Engineer: This site on the addiction module toxin RelE, from Candidatus Woesearchaeota, mixes oily side chains with charges and backbone polar groups. How can a nanobody cover the oily parts without stranding the polar ones?

The target sequence is: MVYFTDIQPTEHYLKEHEKDVTWDKVVEIIFTTKDPRKKGNRFEIEKHGYYVLFEIKNKVLYVINAKKL

The starting nanobody is: QVQLQESGGGLVQAGGSLRLSCTVSGRTSGTLLMGWFRQAAGKGREFVAAMSPGSGNTYHTDSVKGRFTISKDSAKNTMYLQMNSLKPEDTAVYYCAHQAGLFTSSGLDFLVNWGQGTQVTVSS

A model of the two together, with the target as the first chain:
Amino acid sequence: MVYFTDIQPTEHYLKEHEKDVTWDKVVEIIFTTKDPRKKGNRFEIEKHGYYVLFEIKNKVLYVINAKKL
Amino acid sequence: QVQLQESGGGLVQAGGSLRLSCTVSGRTSGTLLMGWFRQAAGKGREFVAAMSPGSGNTYHTDSVKGRFTISKDSAKNTMYLQMNSLKPEDTAVYYCAHQAGLFTSSGLDFLVNWGQGTQVTVSS
């Protein structure tokens, strides 16, 4: 079992993507997902017309991208 | 595994308040998010609020911001949803939810567990 201590936006998400997909929406998408897809050392979610890319580092989930498809 | 039990639902007049409780038992290490969802009759389950146990940060859907507040009492293993200024549109079954992460050899799985639900009915 891998455990996490937090979920955080990256500066890249805040600068480039928050205007497109709000942080509360990103949290909702993550909360409703069972099977994020592995993409190299990162993970992606494609759900309900949204895309979210994140990584896990030091037990924190860091959101890198979020887009409306 | 994690077990969730909601309480505090009921019938309330518009403008009133309720506090929902969710008692959490079982293994809680590896918690990513805890929160509340709701499902009105004939509709899908929708996100209401969540919190991250590590930071204590909270997140709310737009329709409840300023009216609902998620919180926890870690000593009692209990999460709360304080619901103020209730509207008929808030009528739904409210579910407590818990999300943890599990690494397998093939990737990452999120495990989401749900309570049985508690009915909130807001009359005009």

Analyst: All structures and binding changes here are computed, not measured. Numbering is sequential along each chain, not by an antibody scheme, and every substitution is in the binder.

Engineer: The starting design is the current lead. Its CDR3 valine 112 grazes target Phe31 and Thr33. What does valine 112 to isoleucine do?

Analyst: Predicted affinity is about the same. Ile112 also brushes target Lys34, probably too lightly to matter.

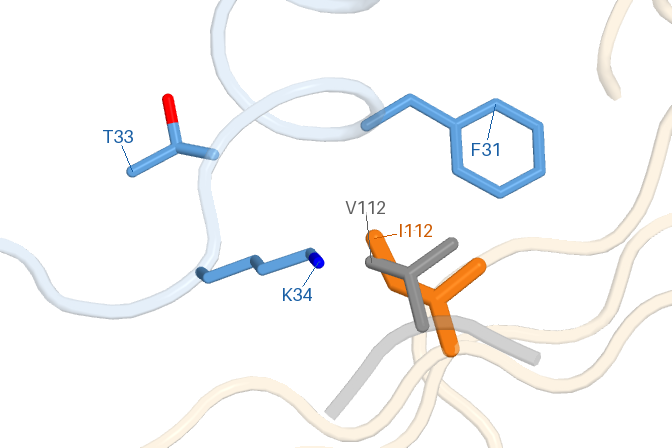
Valine 112 to isoleucine near target Phe31, Thr33 and Lys34, with the old side chain gray, the new orange and target residues blue. In every panel, a dashed line is a polar contact in that particular model; the text follows the consensus of the predictions, so the two can differ.

Engineer: What about leucine 33 to serine, in CDR1? The leucine rests against target Val27 and Phe31.

Analyst: That is expected to reduce affinity. Ser33 keeps Phe31 but loses Val27, and binder Leu32 leaves target Leu61. A small polar group likely covers this oily helix face poorly.

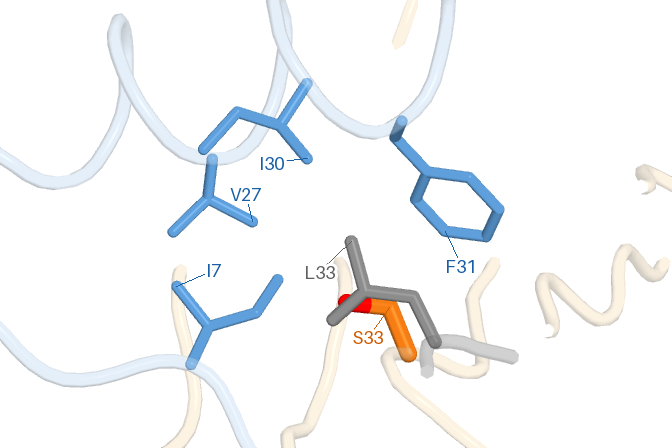
Leucine 33 to serine, with target Ile7, Val27, Ile30 and Phe31.

Engineer: Also in CDR1, glycine 35 just skims target Phe31. How does glycine 35 to leucine fare?

Analyst: It is far inferior by the score, and no reliable binding arrangement emerges. There may be little room for a side chain.

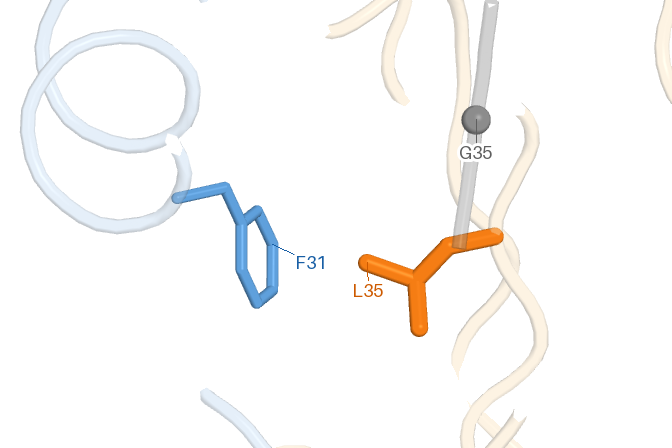
Glycine 35 to leucine, with target Phe31.

Engineer: And glycine 35 to proline?

Analyst: Predicted affinity is much lower. Pro35 meets target Phe31, and binder Leu33 and Tyr59 reach target Ile7, but packing against target Val27, Thr32 and Leu61 is lost. Proline may distort the binder's strand.

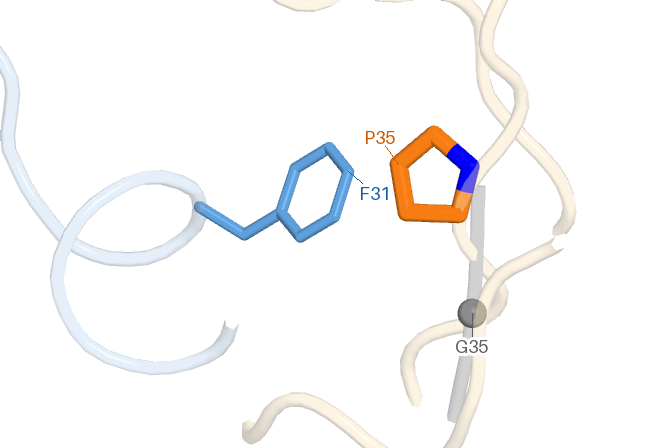
Glycine 35 to proline beside target Phe31.

Engineer: What happens with glycine 35 to isoleucine?

Analyst: It is expected to reduce affinity sharply, and the docking is uncertain. Crowding is plausible, though no dependable contacts confirm it.

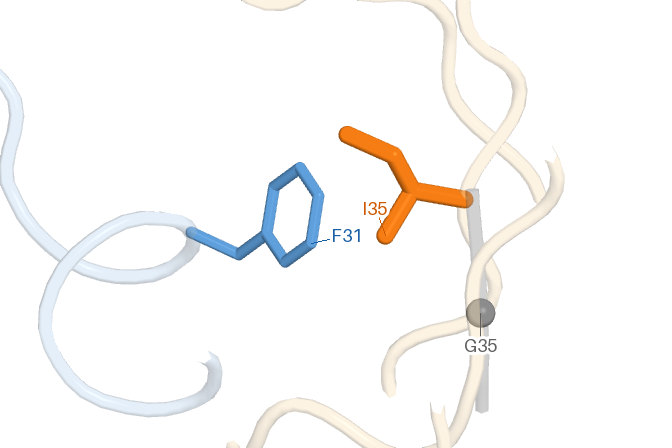
Glycine 35 to isoleucine near target Phe31.

Engineer: In CDR3, phenylalanine 110 nestles among target Ile30, Thr33, Lys34, Pro36 and Phe54, with a backbone hydrogen bond to Lys34. What of phenylalanine 110 to glutamine?

Analyst: The design is far inferior by the score. Gln110 keeps that bond but packs only against Lys34, suggesting that the pocket needs nonpolar filling.

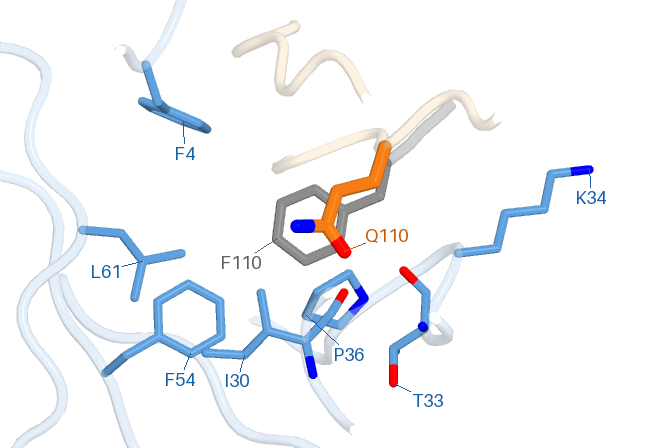
Phenylalanine 110 to glutamine among target Phe4, Ile30, Thr33, Lys34, Pro36, Phe54 and Leu61.

Engineer: Take serine 52 to tyrosine together with alanine 97 to tryptophan. The CDR2 serine hydrogen-bonds to target Asp6, and the CDR3 alanine touches target Phe31.

Analyst: Predicted affinity is far lower, with no trustworthy pose. Either large ring could overcrowd the interface, and their effects cannot be separated.

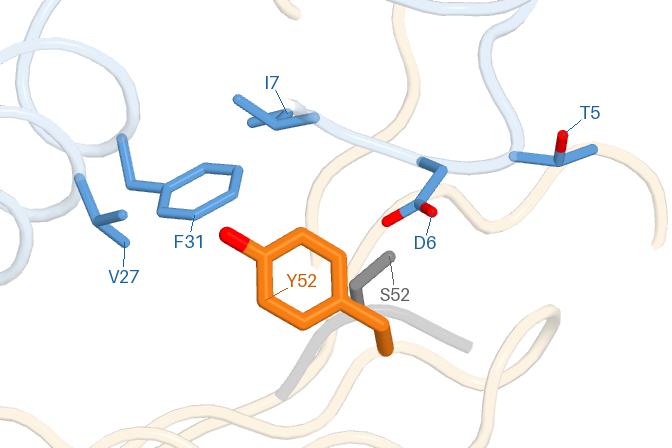
Serine 52 to tyrosine, with target Thr5, Asp6, Ile7, Val27 and Phe31.

Engineer: Back at the pocket beside target Pro36 and Phe54, what does phenylalanine 110 to tyrosine do?

Analyst: It is expected to reduce affinity greatly, and the complex cannot be placed confidently. The added hydroxyl may lack room or a polar partner.

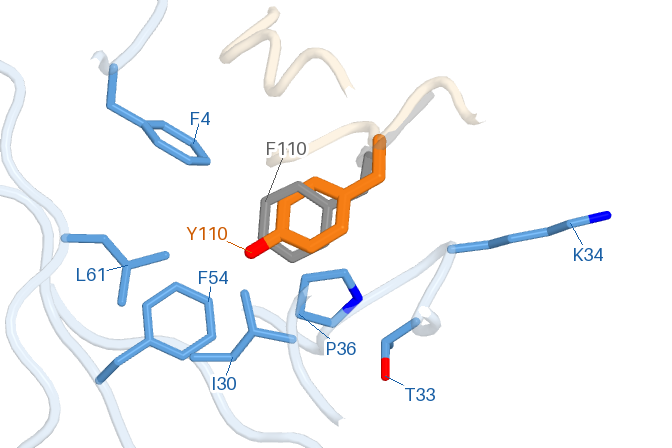
Phenylalanine 110 to tyrosine among target Phe4, Ile30, Thr33, Lys34, Pro36, Phe54 and Leu61.

Engineer: How about serine 29 to threonine, where CDR1 grazes target Tyr3?

Analyst: The score is essentially level. Thr29 packs against Tyr3 and binder Leu33 reaches target Ile7, but these additions apparently count for little.

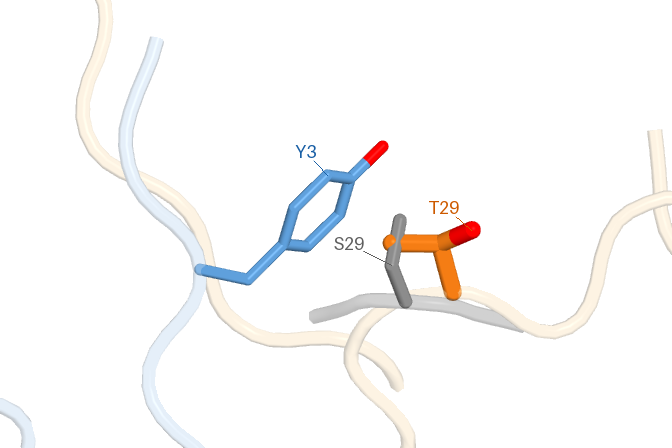
Serine 29 to threonine, with target Tyr3.

Engineer: And phenylalanine 110 to isoleucine, replacing the ring that spans target Ile30 to Phe54?

Analyst: Predicted affinity is lower. Ile110 touches only target Lys34 and Pro36, and the backbone bond disappears. It is suitably oily but probably too short.

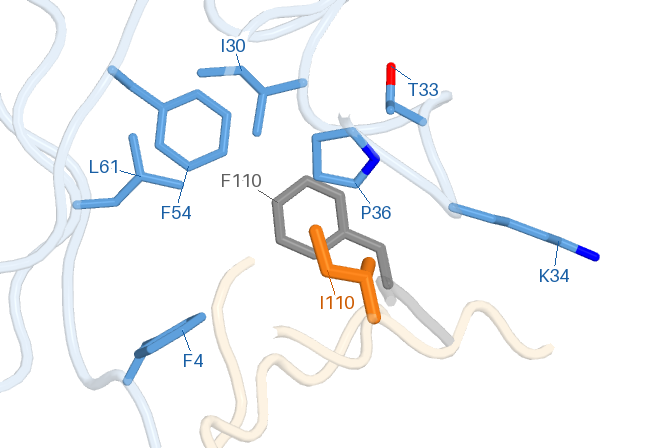
Phenylalanine 110 to isoleucine among target Phe4, Ile30, Thr33, Lys34, Pro36, Phe54 and Leu61.

Engineer: In that same pocket, what about phenylalanine 110 to tryptophan?

Analyst: It is much inferior by the score. Trp110 keeps the packing, adds target Phe4 and Leu61, and trades the Lys34 backbone bond for one to target Thr33. The contacts do not explain so large a drop, though the bigger ring may strain the fit.

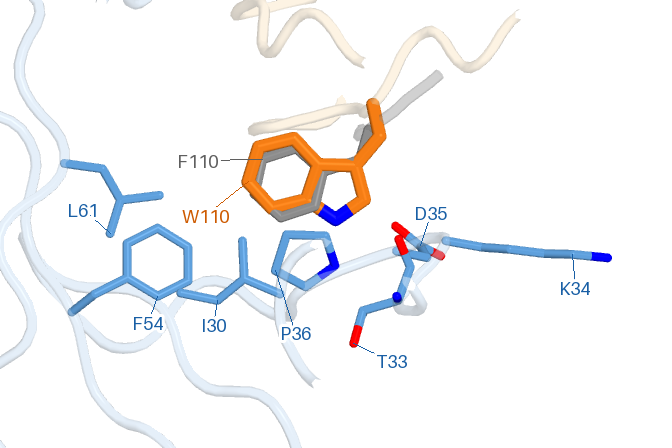
Phenylalanine 110 to tryptophan among target Ile30, Thr33, Lys34, Asp35, Pro36, Phe54 and Leu61.

Engineer: Consider glycine 101 to alanine with aspartate 109 to threonine, both in CDR3. The glycine skims target Val2 and Phe4, and the aspartate lies near the like charge of target Asp35.

Analyst: Predicted affinity hardly changes. Ala101 packs against Phe4 and Thr109 hydrogen-bonds to Asp35. Both look helpful, so the contacts leave the tie unexplained.

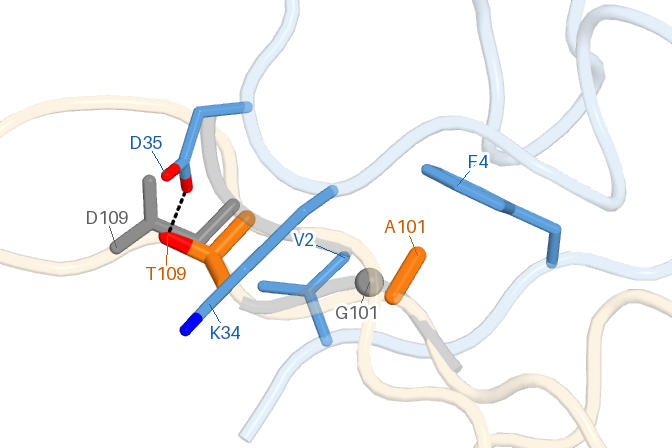
Glycine 101 to alanine and aspartate 109 to threonine, with target Val2, Phe4, Lys34 and Asp35.

Engineer: Returning to the light contact with target Phe31, what of glycine 35 to tyrosine?

Analyst: This is expected to reduce affinity, though less than the other replacements there. Tyr35 meets Phe31, while binder Leu33 leaves target Val27 for target Phe4. Size alone cannot explain the series, but every side chain tried seems to disturb the fit that glycine allows.

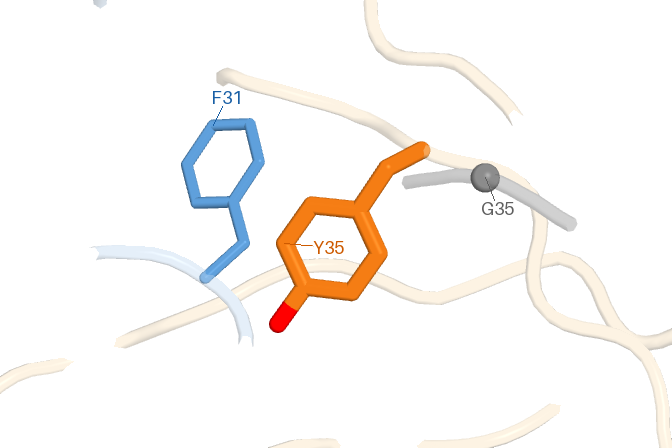
Glycine 35 to tyrosine next to target Phe31.

Engineer: In CDR3, phenylalanine 103 lies against target Val2, Phe43 and Ile56. What does phenylalanine 103 to leucine do?

Analyst: It is superior by the score and becomes the current lead. Leu103 keeps Phe43 and Ile56, adds target Phe4 and forms a backbone hydrogen bond with Val2. A smaller oily side chain may let the two backbones approach.

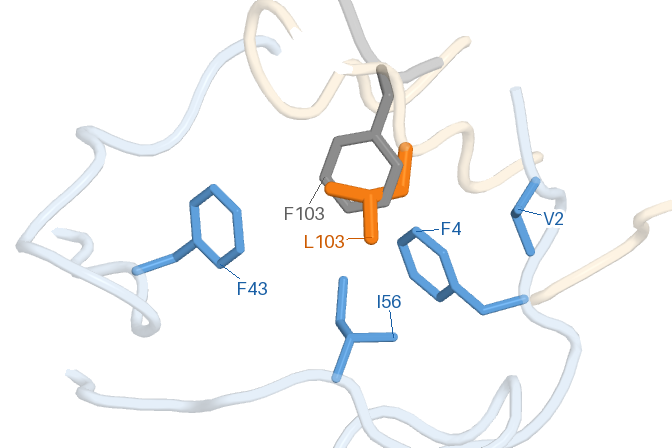
Phenylalanine 103 to leucine, with target Val2, Phe4, Phe43 and Ile56.

Engineer: On that lead, take serine 55 to glutamate with leucine 103 to isoleucine. The CDR2 serine now only grazes target Asp6, and the leucine has the contacts just described.

Analyst: Predicted affinity is similar, so the lead stands. Glu55 finds no stable partner. Ile103 loses target Phe43 but keeps the backbone bond, and binder Arg27 hydrogen-bonds to target Tyr3. Gains and losses may cancel.

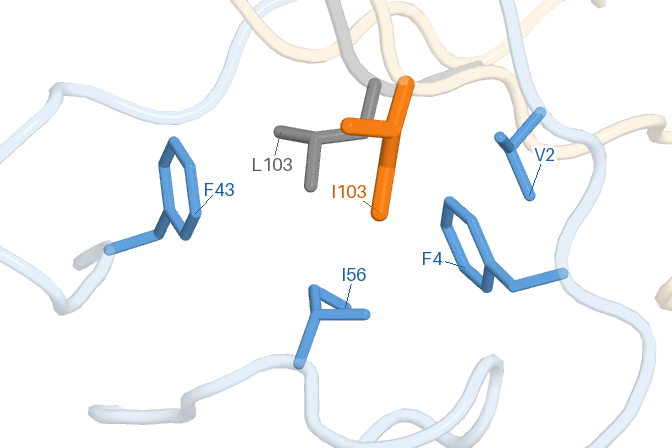
Leucine 103 to isoleucine, with target Val2, Phe4, Phe43 and Ile56.

Engineer: What about leucine 33 to tryptophan? In this lead, the leucine contacts target Ile7, Val27 and Phe31.

Analyst: Predicted affinity is much lower. Trp33 keeps those partners, but binder Leu103 loses target Ile56, and binder Asp62 nears the like charge of target Asp24. Given the serine result too, this spot seems to suit a medium nonpolar side chain.

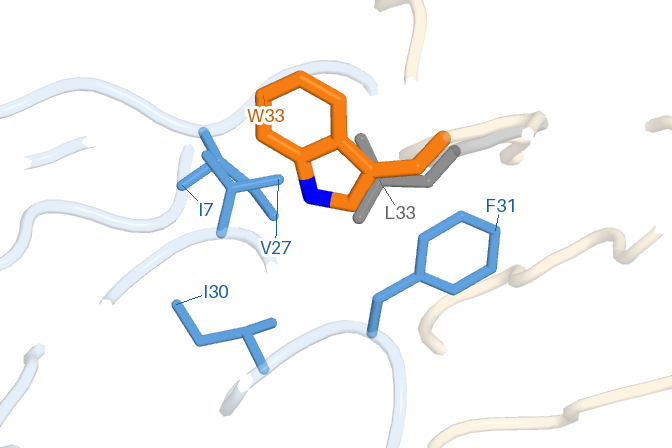
Leucine 33 to tryptophan, with target Ile7, Val27, Ile30 and Phe31.

Engineer: Consider glycine 30 to asparagine with leucine 102 to phenylalanine. The CDR1 glycine brushes target Tyr3, Phe4 and Thr5, and the CDR3 leucine rests on target Met1 and Tyr3.

Analyst: The pair is expected to enhance affinity, and both substitutions enter the current lead. Asn30 packs against Tyr3, while Phe102 retains Met1 and Tyr3. They may cover the target's N-terminus more fully, but neither can be credited alone.

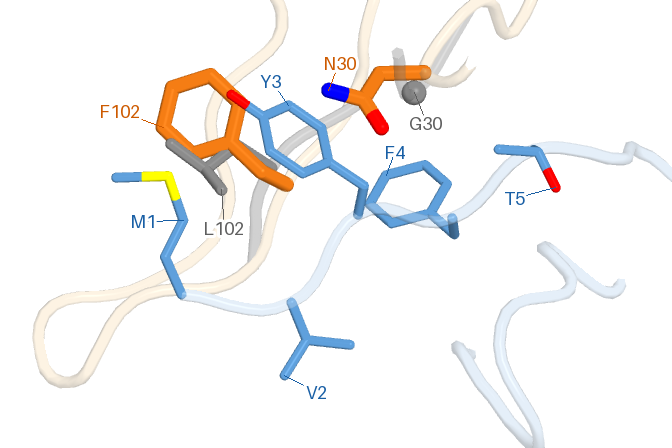
Glycine 30 to asparagine and leucine 102 to phenylalanine, with target Met1, Val2, Tyr3, Phe4 and Thr5.

Engineer: And serine 52 to asparagine, where the serine hydrogen-bonds to target Asp6?

Analyst: Predicted affinity is higher, making this the current lead. Asn52 bonds to the backbone of target Thr5 instead, and the backbone of binder His60 gains a bond to target Asp24. The compact amide probably reaches a better partner without much added bulk.

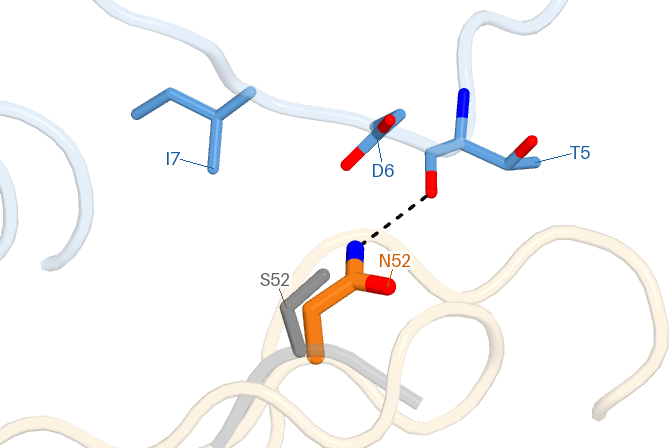
Serine 52 to asparagine, with target Thr5, Asp6 and Ile7.

Engineer: What about leucine 32 to arginine with phenylalanine 110 to histidine? The CDR1 leucine covers target Phe4, Thr5 and Asp6, and the phenylalanine fills its pocket, now including target Phe4 and Leu61.

Analyst: The design is far inferior by the score. The binder shifts, leaving Arg32 against target Tyr3 and His110 without a lasting contact, and backbone bonds to target Phe4 and Asp24 disappear. Polar replacements likely undermine the oily packing, but the blame cannot be divided.

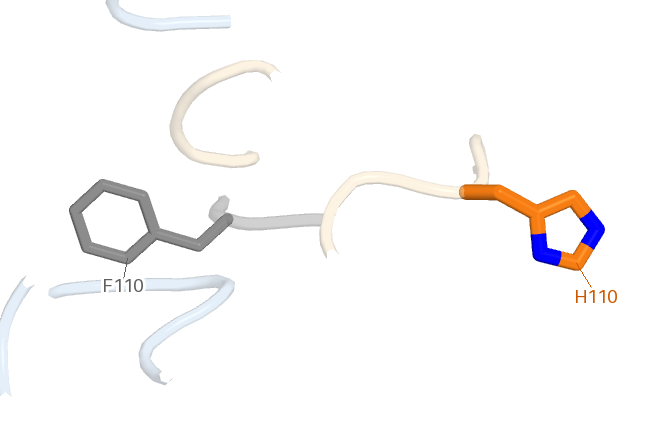
Phenylalanine 110 to histidine, with the old binder laid onto the new pose and no target residue close enough to draw.

Engineer: Which design is best overall?

Analyst: The one carrying Asn30, Asn52, Phe102 and Leu103. Its predicted affinity is far higher than the start's, and its modelled interface is confident.

Its sequence is: QVQLQESGGGLVQAGGSLRLSCTVSGRTSNTLLMGWFRQAAGKGREFVAAMNPGSGNTYHTDSVKGRFTISKDSAKNTMYLQMNSLKPEDTAVYYCAHQAGFLTSSGLDFLVNWGQGTQVTVSS

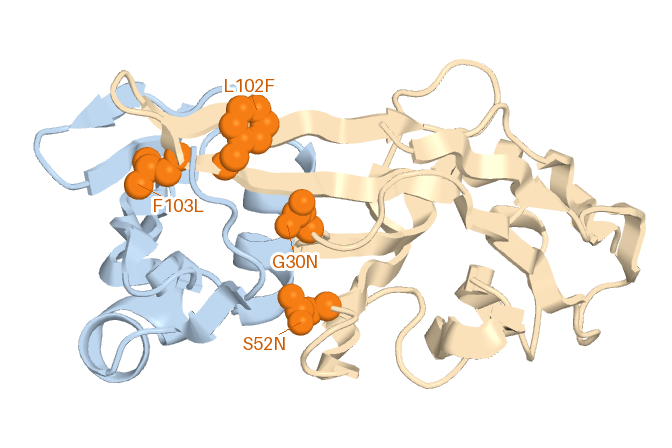
The final complex, with the target pale blue, the binder pale orange and side chains that differ from the start as orange spheres.

Engineer: So what does this target want from a binder?

Analyst: The predictions favor closely fitted nonpolar side chains, edged by backbone hydrogen bonds. In CDR3, they favor Phe110 in the pocket by target Ile30, Pro36 and Phe54, and a medium aliphatic residue at 103, with binder Leu108 also covering target Phe43 and Ile56. Target Phe31 is surrounded by binder Leu33, Phe37, Phe47, Ala50, Ala97 and Gln99, with glycine preferred at binder position 35.

Along the target's N-terminal stretch, they favor backbone bonds from binder Gly101 and Leu103, a compact amide at 52, and Asn30 and Phe102 as a pair around target Tyr3. Binder Lys65 keeps a salt bridge to target Asp24, though its worth is untested.

They disfavor every replacement tried at binder positions 35 and 110, and either a small polar or a very bulky residue at 33. Extra contacts alone do not ensure higher predicted affinity, so the side chain's size and shape need to match its site.